# Single substitutions in a nanobody against Moraxella atlantae TonB

Target, the energy transducer TonB (possibly one domain of it): MAQNNESIKFGNGDAAWKTKPNLNFSGNLARIIEVQNLSNMKVQLHVNDKGKINSVMITRSSGNAQVDSAVSQRLRSAKLKPFIRNGVAVSGIGNLTIQLH

Starting nanobody: QVQLVESGGGLVQAEGSLRLSCLVSGDIFFFGVLGWYRQAPGKQREFVARITIVGGTLYADSVRGRFTISKDNSKKTLYLQMGSLQPEDTAVYYCRLNGDAVYWGQGTQVTVSS

The predicted pose of the binder on its target:
């Protein structure tokens, strides 16, 4: 029986999105991101063998909790294309940088 | 493999307009800051404009009001609309993506004649 739980490590450039995250904010969040000196966020994603994002962990905050929450929520609504290793769909763990500036 | 491919450069008369495009291969497009830089002969490469993943823009003072940076997420394409072009805008224009690493395009020549 093939083992389907092998994880692939991935970064920003390795991800192929089935449903792209919508990070085009409007209103107050867009203004905050534009005018405040926020840090670039770092997140860790756990993605199952169907490309579903099971968790989003913030490993470096933007410095604004509302922005952190909004970005995390938009990431949870996205899906990746399943990772394939040796013809078998597998899970993935991604460390992504969200460049705010 | 991430590639940035500029197009839209050319020869234009002063006060003219050009639209530059930069096609980005790969989904790193959605997580990076995209920008335009330019380099005139004998000068250092200089910042022109950048746009963040959430659409925030910044311009060099020399181009503010004349140039507009934008992007089309569905086409993974960055744009620079250049208006009121002057001879001092003559340069090679480079697309830049700062994501997991810094990526550059090959550049596209813009020449503004007087």
């Amino acid at each position: 029986m093939a083992q389907n739980n092998e994880s692939i490590k991935f970064g920003n450039g390795d991800a192929a999105w089935k449903t792209k995250p919508n990070l085009n904010f409007s209103g107050n969040l867009a203004r905050i991101i534009e005018v405040q000196n926020l840090s670039n966020m770092k997140v860790q994603l756990h993605v199952n063998d169907k490309g579903k994002i099971n968790s989003v962990m913030i490993t470096r905050s933007s410095g604004n909790a509302q922005v952190d929450s909004a970005v995390s929520q938009r990431l949870r609504s996205a899906k990746l294309k399943p990772f394939i290793r040796n013809g078998v769909a597998v899970s993935g763990i991604g460390n992504l940088t969200i460049q705010l500036h | 493999q991430v590639q940035l491919v500029e197009s839209g450069g050319g020869l234009v008369q002063a006060e003219g307009s050009l639209r530059l495009s930069c096609l980005v291969s790969g989904d790193i497009f959605f997580f990076g800051v995209l920008g335009w830089y330019r380099q005139a002969p004998g000068k250092q490469r200089e910042f022109v404009a950048r746009i963040t993943i959430v659409g925030g823009t910044l311009y060099a003072d020399s181009v503010r009001g004349r140039f507009t940076i934008s992007k089309d997420n569905s086409k993974k394409t960055l744009y620079l609309q250049m208006g009121s072009l002057q001879p001092e805008d003559t340069a090679v224009y480079y697309c830049r993506l700062n994501g997991d690493a810094v990526y550059w395009g090959q550049g596209t020549q813009v020449t503004v004649s007087s």

The site combines target loops, helices and a strand spanning Leu96 to Ile98. Initially, the binder's CDR1 lies against target Asn12, Trp17, Lys20, Pro21, Ile98, Gln99 and His101. CDR2 meets target Leu23, Phe25 and Ile33, while CDR3 reaches target Asn12 and Gln99. Numbering is sequential along each chain and follows no antibody scheme.

All structures and binding outcomes here are computational predictions, not measurements. Each variant carries one substitution and is compared with the parent sequence, the best design at that point.

## G56N

G56N, in CDR2, is disfavored by the calculation. Binder Gly56 only grazes target Glu34, and with asparagine the complex cannot be modelled confidently. The loop may need glycine's flexibility, although the contacts do not establish this.

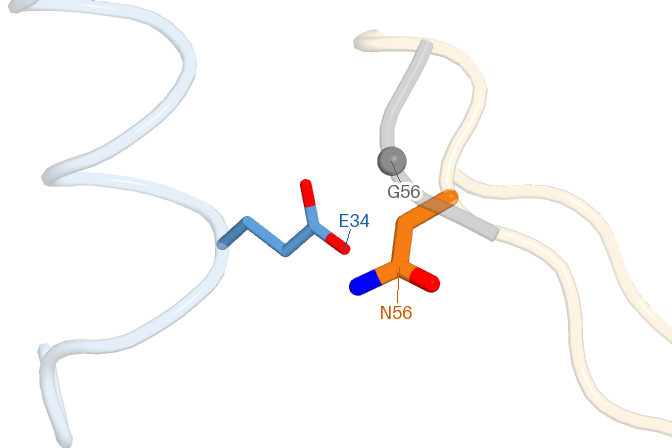
G56N beside target Glu34, with the old side chain in gray, the new one in orange and target residues in blue. Throughout, dashed lines are the polar contacts of just the one model drawn; the discussion ignores those that don't recur across predictions.

## N98T

With N98T in CDR3, predicted binding is essentially unchanged. Threonine packs against target Gln99, which asparagine scarcely reaches, but binder Gly99 loses its backbone hydrogen bond to that same residue. The two effects may cancel, and Asn98 is kept.

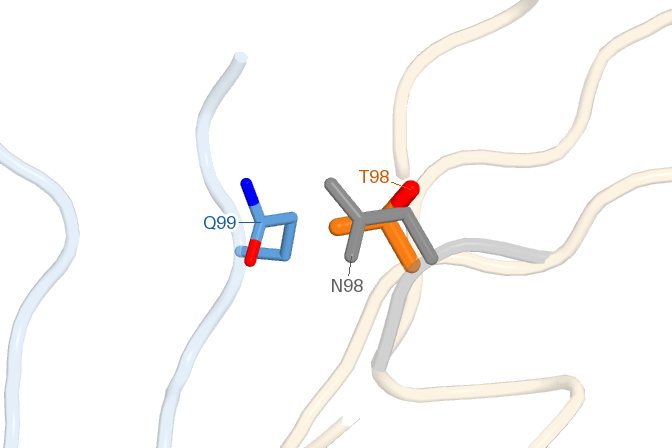
N98T with target Gln99.

## D27F

The CDR1 variant D27F underperforms in silico. Binder Asp27 rests against target Trp17 and hydrogen-bonds to its backbone. A phenylalanine side chain cannot supply that bond, which may explain why no reliable binding geometry emerges.

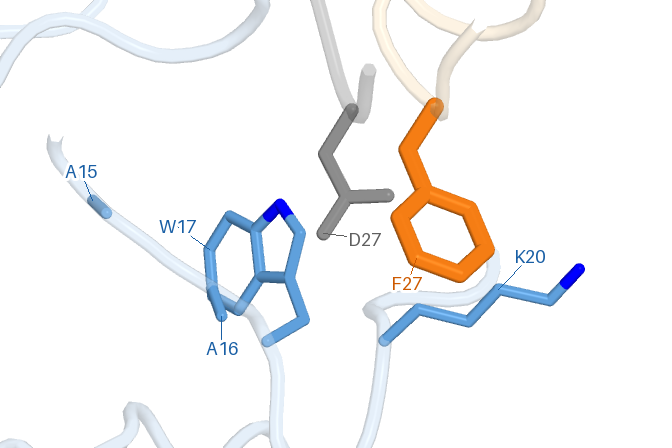
D27F with target Ala15, Ala16, Trp17 and Lys20.

## I53F

I53F scores below the parent sequence. In CDR2, Ile53 sits against target Leu23, whereas the phenylalanine variant has no dependable placement. Both side chains are hydrophobic, so the ring's size or shape is the likelier problem.

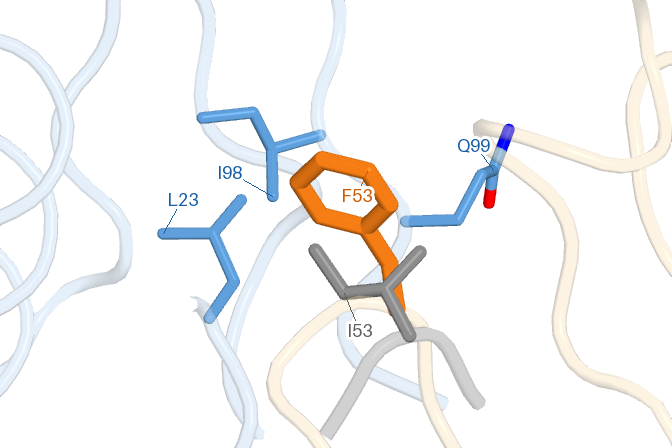
I53F with target Leu23, Ile98 and Gln99.

## G32S

G32S, in CDR1, is predicted to strengthen binding greatly. Serine, like glycine, makes only marginal contact with target Gln99. The gains appear in CDR2, where binder Val54 now packs against target Glu34 and the backbone of binder Gly56 hydrogen-bonds to it. The effect is probably indirect, perhaps because a small side chain restrains CDR1 and reseats the binder. This variant becomes the parent sequence.

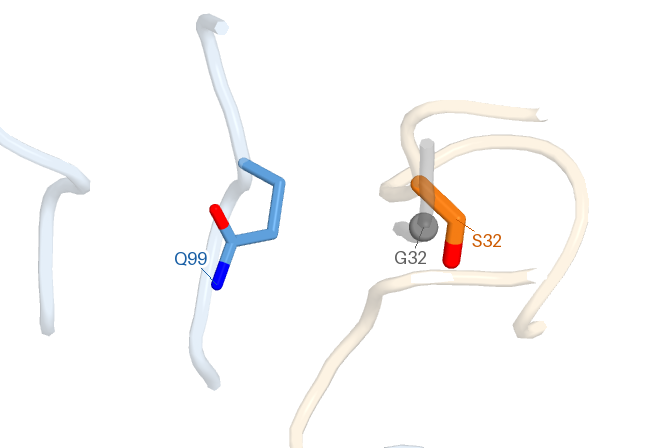
G32S with target Gln99.

## F31L

The modelled interaction gets much weaker with F31L in CDR1. Binder Phe31 packs against target Trp17, Pro21, Leu23 and Ile98 and forms a backbone-to-backbone hydrogen bond with target Gln99. Leucine keeps only Trp17, adds target Phe10 and Leu96, and loses the bond.

Elsewhere, binder Val2 gains target Gly11 and binder Thr52 gains target Leu100 and His101. However, binder Ile28 leaves target Asn12, and both recent contacts with target Glu34 disappear. Such scattered changes suggest that the whole binder shifts, and Phe31 stays.

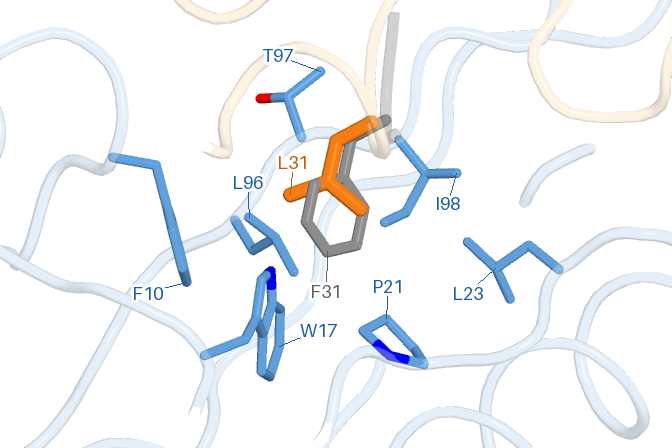
F31L with target Phe10, Trp17, Pro21, Leu23, Leu96 and Ile98.

## D100S

D100S is predicted to weaken binding. Serine preserves this CDR3 position's contact with target Asn12, but neighboring binder Gly99 no longer hydrogen-bonds to target Gln99. Aspartate may help hold the loop in a shape that permits this bond.

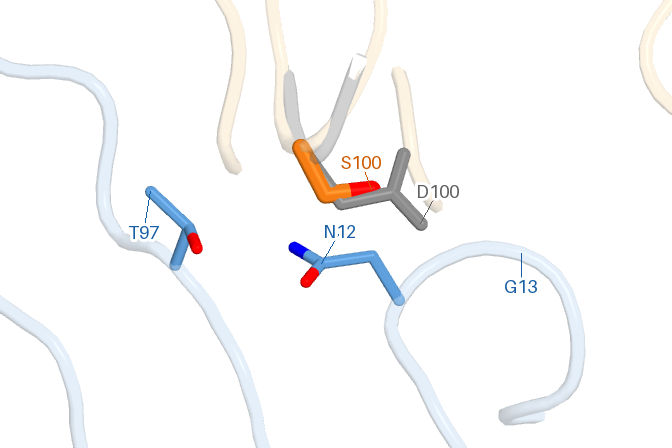
D100S with target Asn12, Gly13 and Thr97.

## I53N

The calculation strongly disfavors I53N. In the current parent sequence, binder Ile53 lightly brushes target Leu23, Asn24, Ile98, Gln99 and Leu100. Asparagine leaves the binding geometry uncertain, possibly because its amide finds no partner among the nearby hydrophobic side chains.

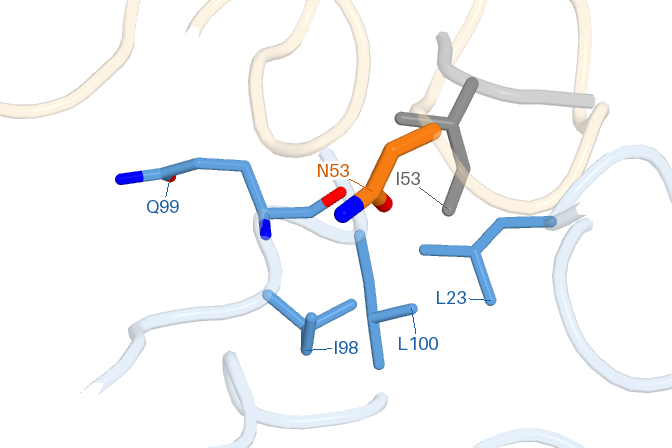
I53N with target Leu23, Ile98, Gln99 and Leu100.

## D27T

D27T scores far below the parent sequence, and its complex is not confidently predicted. Threonine is polar, but it lacks the charge and reach of the aspartate that bonds to the target's Trp17 backbone. Together with D27F, this suggests a specific need for the carboxylate.

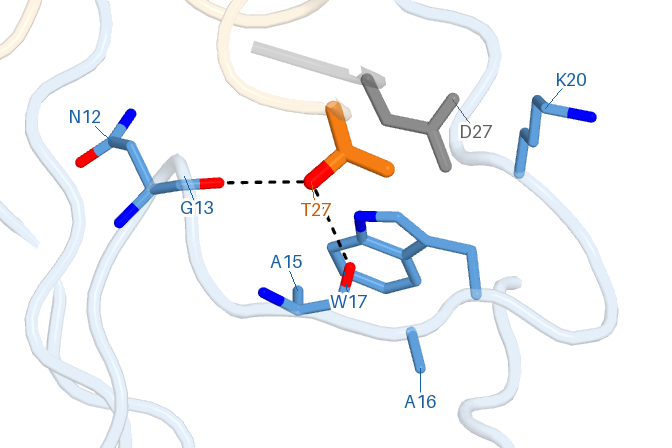
D27T with target Asn12, Gly13, Ala15, Ala16, Trp17 and Lys20.

## S32M

S32M makes the modelled interaction much weaker. Binder Ser32 hardly touches target Gln99, yet replacing it with methionine leaves no trustworthy model of the complex. The position seems to accommodate a small side chain but not a long one.

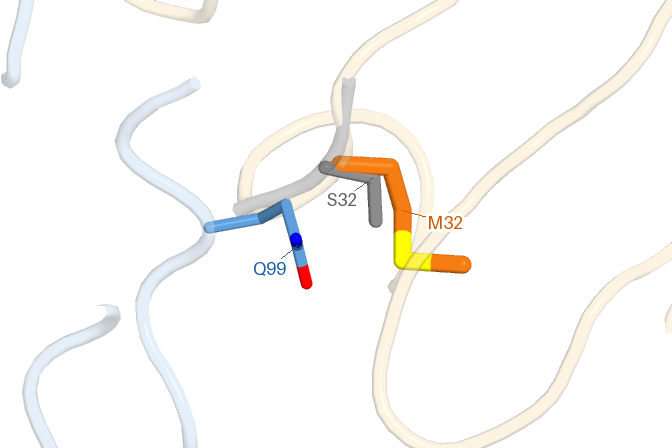
S32M with target Gln99.

## I53Q

I53Q underperforms by a wide margin in silico. The isoleucine's light contacts around target Leu23 and Ile98 give way to an unresolved binding mode. Extending the amide beyond asparagine's reach does not help, consistent with a site that tolerates neither buried polarity nor extra bulk.

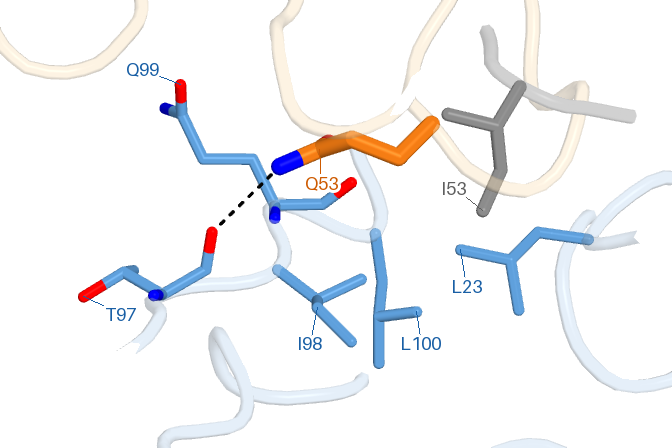
I53Q with target Leu23, Thr97, Ile98, Gln99 and Leu100.

## I28H

The CDR1 substitution I28H is heavily disfavored by the calculation. Histidine retains the isoleucine's packing against target Asn12 and adds target Gly13. The contacts do not explain the drop, and Ile28 is retained.

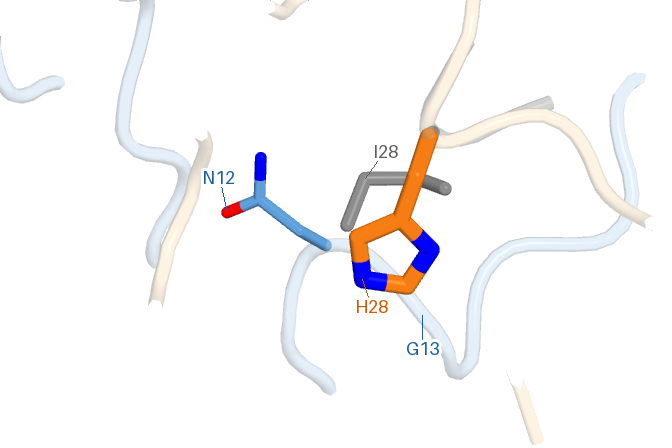
I28H with target Asn12 and Gly13.

## I53A

I53A outperforms the parent sequence in silico. In place of isoleucine's glancing contacts, binder Ala53 forms a backbone-to-backbone hydrogen bond with target Gln99, and binder Thr52 and Val54 both gain packing against target Leu100. Binder Val33 loses target His101, and binder Val54 and Gly56 release target Glu34.

A methyl group probably lets CDR2 approach the target backbone more closely, which the larger phenylalanine, asparagine and glutamine would not allow. Ala53 is carried forward alongside Ser32.

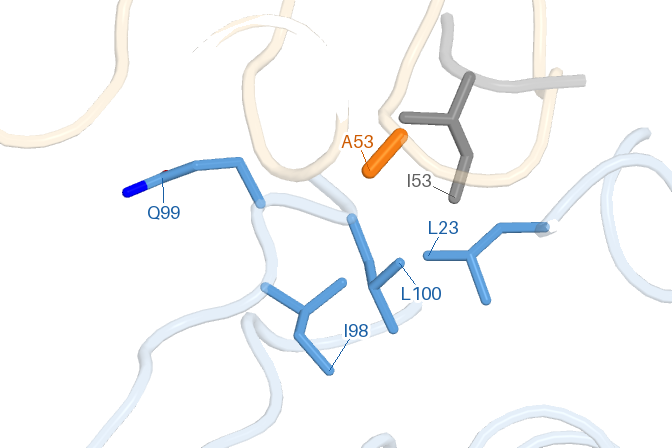
I53A with target Leu23, Ile98, Gln99 and Leu100.

## V54T

V54T is predicted to weaken binding sharply. Threonine occupies the same CDR2 position against target Phe25, Ile33 and Leu100, while binder Phe31 gains target Leu96 and binder Ile28 loses target Asn12. Valine and threonine have nearly the same shape, so the likely cost is placing a hydroxyl in a hydrophobic pocket.

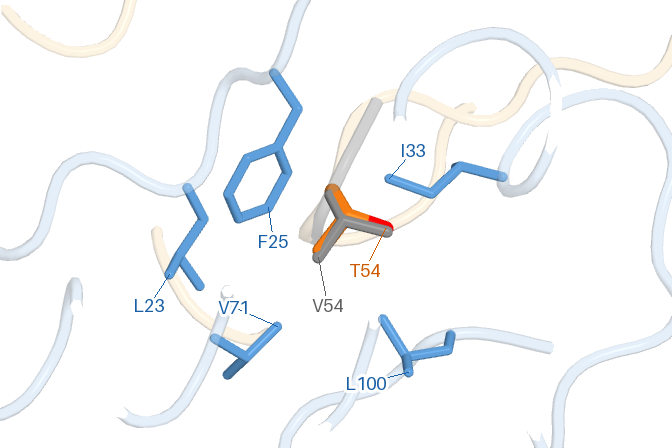
V54T with target Leu23, Phe25, Ile33, Val71 and Leu100.

## A53P

A53P scores below the parent sequence. Proline packs against target Ile98 and Gln99, but alanine's backbone hydrogen bond with Gln99 is gone. Proline has no backbone NH and restricts loop geometry, and its added packing apparently fails to compensate.

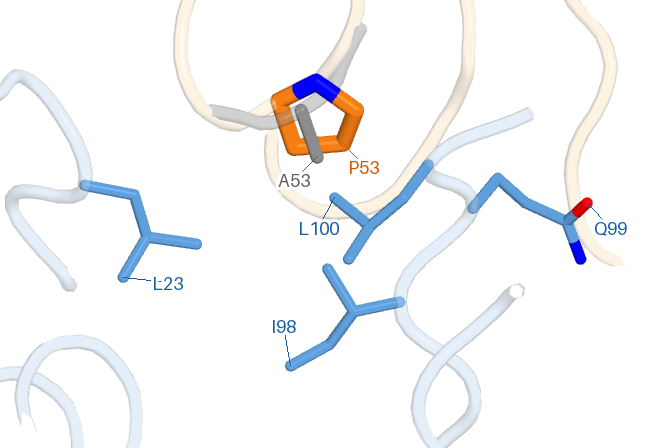
A53P with target Leu23, Ile98, Gln99 and Leu100.

## F31L revisited

In the parent sequence containing Ala53, F31L is favored by the calculation. Phenylalanine's packing against target Trp17, Pro21, Leu23, Leu75 and Ile98 is exchanged for leucine's contact with target Leu96, and this time the backbone hydrogen bond with target Gln99 survives. Binder Asp27 gains target Ala16, binder Phe30 gains target Trp17, and binder Val54 gains target Leu23.

The two F31L variants differ only at position 53, so the reversal depends on that residue. Ala53 may anchor CDR2 well enough for other residues to take over surface vacated by the ring. Leu31 joins the parent sequence.

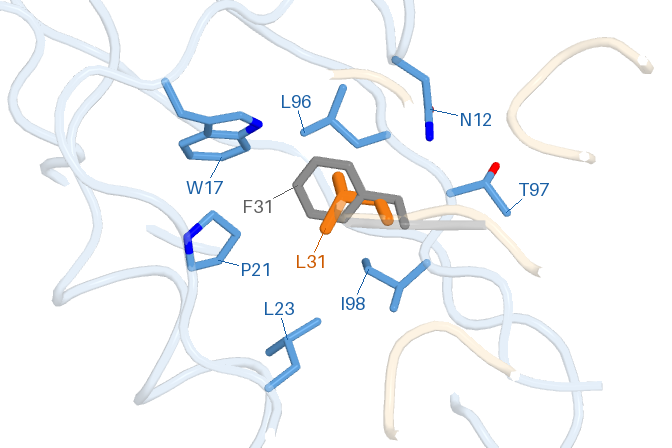
F31L with target Trp17, Pro21, Leu23, Leu96 and Ile98.

## G55Y

With G55Y in CDR2, the modelled interaction gets far weaker. Binder Gly55 just skims target Ile33 and Glu34, and the tyrosine variant cannot be positioned with confidence. The ring may crowd the interface, or the turn may require a backbone conformation best suited to glycine.

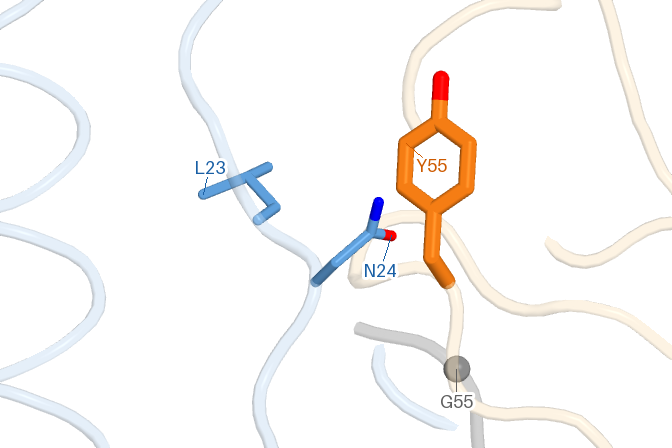
G55Y with target Leu23 and Asn24.

## T52V

T52V, also in CDR2, underperforms greatly in silico. Binder Thr52 packs against target Leu100 and His101, whereas valine keeps only Leu100. Binder Asp27 also loses target Ala16. Because shape changes little, the hydroxyl seems to matter, although no hydrogen bond from it to the target is identified.

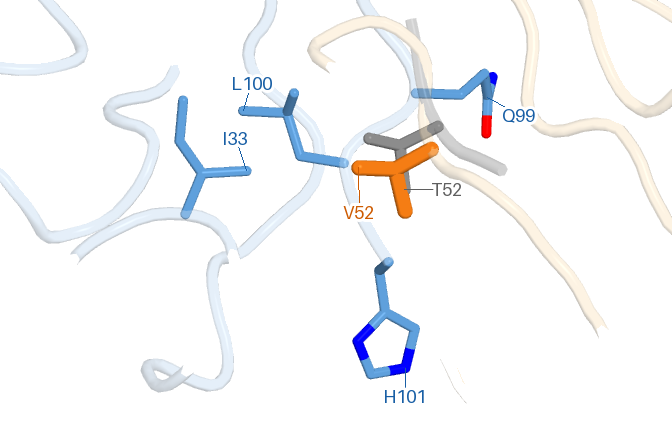
T52V with target Ile33, Gln99, Leu100 and His101.

## Final design

The best design combines G32S, I53A and F31L. It scores far above the starting nanobody, and its interface is predicted with confidence.

Final sequence: QVQLVESGGGLVQAEGSLRLSCLVSGDIFFLSVLGWYRQAPGKQREFVARITAVGGTLYADSVRGRFTISKDNSKKTLYLQMGSLQPEDTAVYYCRLNGDAVYWGQGTQVTVSS

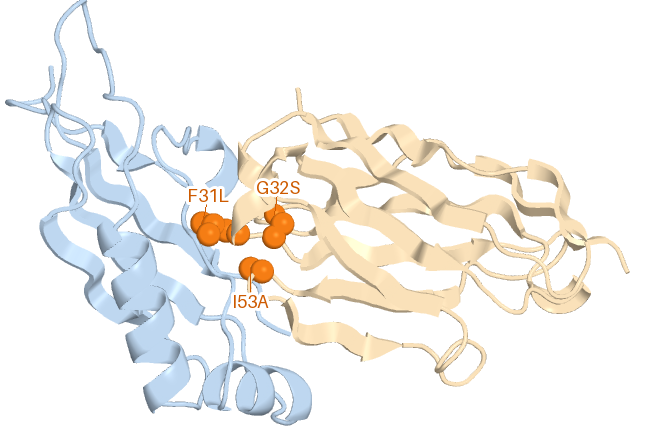
The final complex, with the target in pale blue, the binder in pale orange and side chains that differ from the start as orange spheres.

## What the predictions favor against TonB

The modelled interface centers on target Gln99, which hydrogen-bonds to the backbones of binder Leu31, Ala53 and Gly99 and packs against binder Val33. The predictions favor side chains that appear to support this arrangement: small serine at 32, alanine at 53 and aspartate at 100, which also contacts target Asn12. Leucine at 31, against target Leu96, is favored with Ala53 but strongly disfavored with Ile53.

Around this center, binder position 54 calls for a nonpolar side chain against target Leu23, Phe25, Ile33 and Leu100, while position 52 prefers threonine's polarity beside target Leu100 and His101. Binder Asp27 supplies a carboxylate near the target's Trp17 backbone. Binder Phe30 covers target Trp17, Lys20 and Pro21, and binder Thr57 hydrogen-bonds to target Glu34, though neither position is varied here.

The calculations argue against bulky, amide or proline residues at binder position 53, a long side chain at 32, a hydroxyl at 54, histidine at 28 and loss of the aspartates at 27 and 100. They also favor keeping Gly55 and Gly56 over the replacements tried. Overall, preserving backbone hydrogen bonds and matching local polarity appear more useful against this target than simply adding side-chain contact.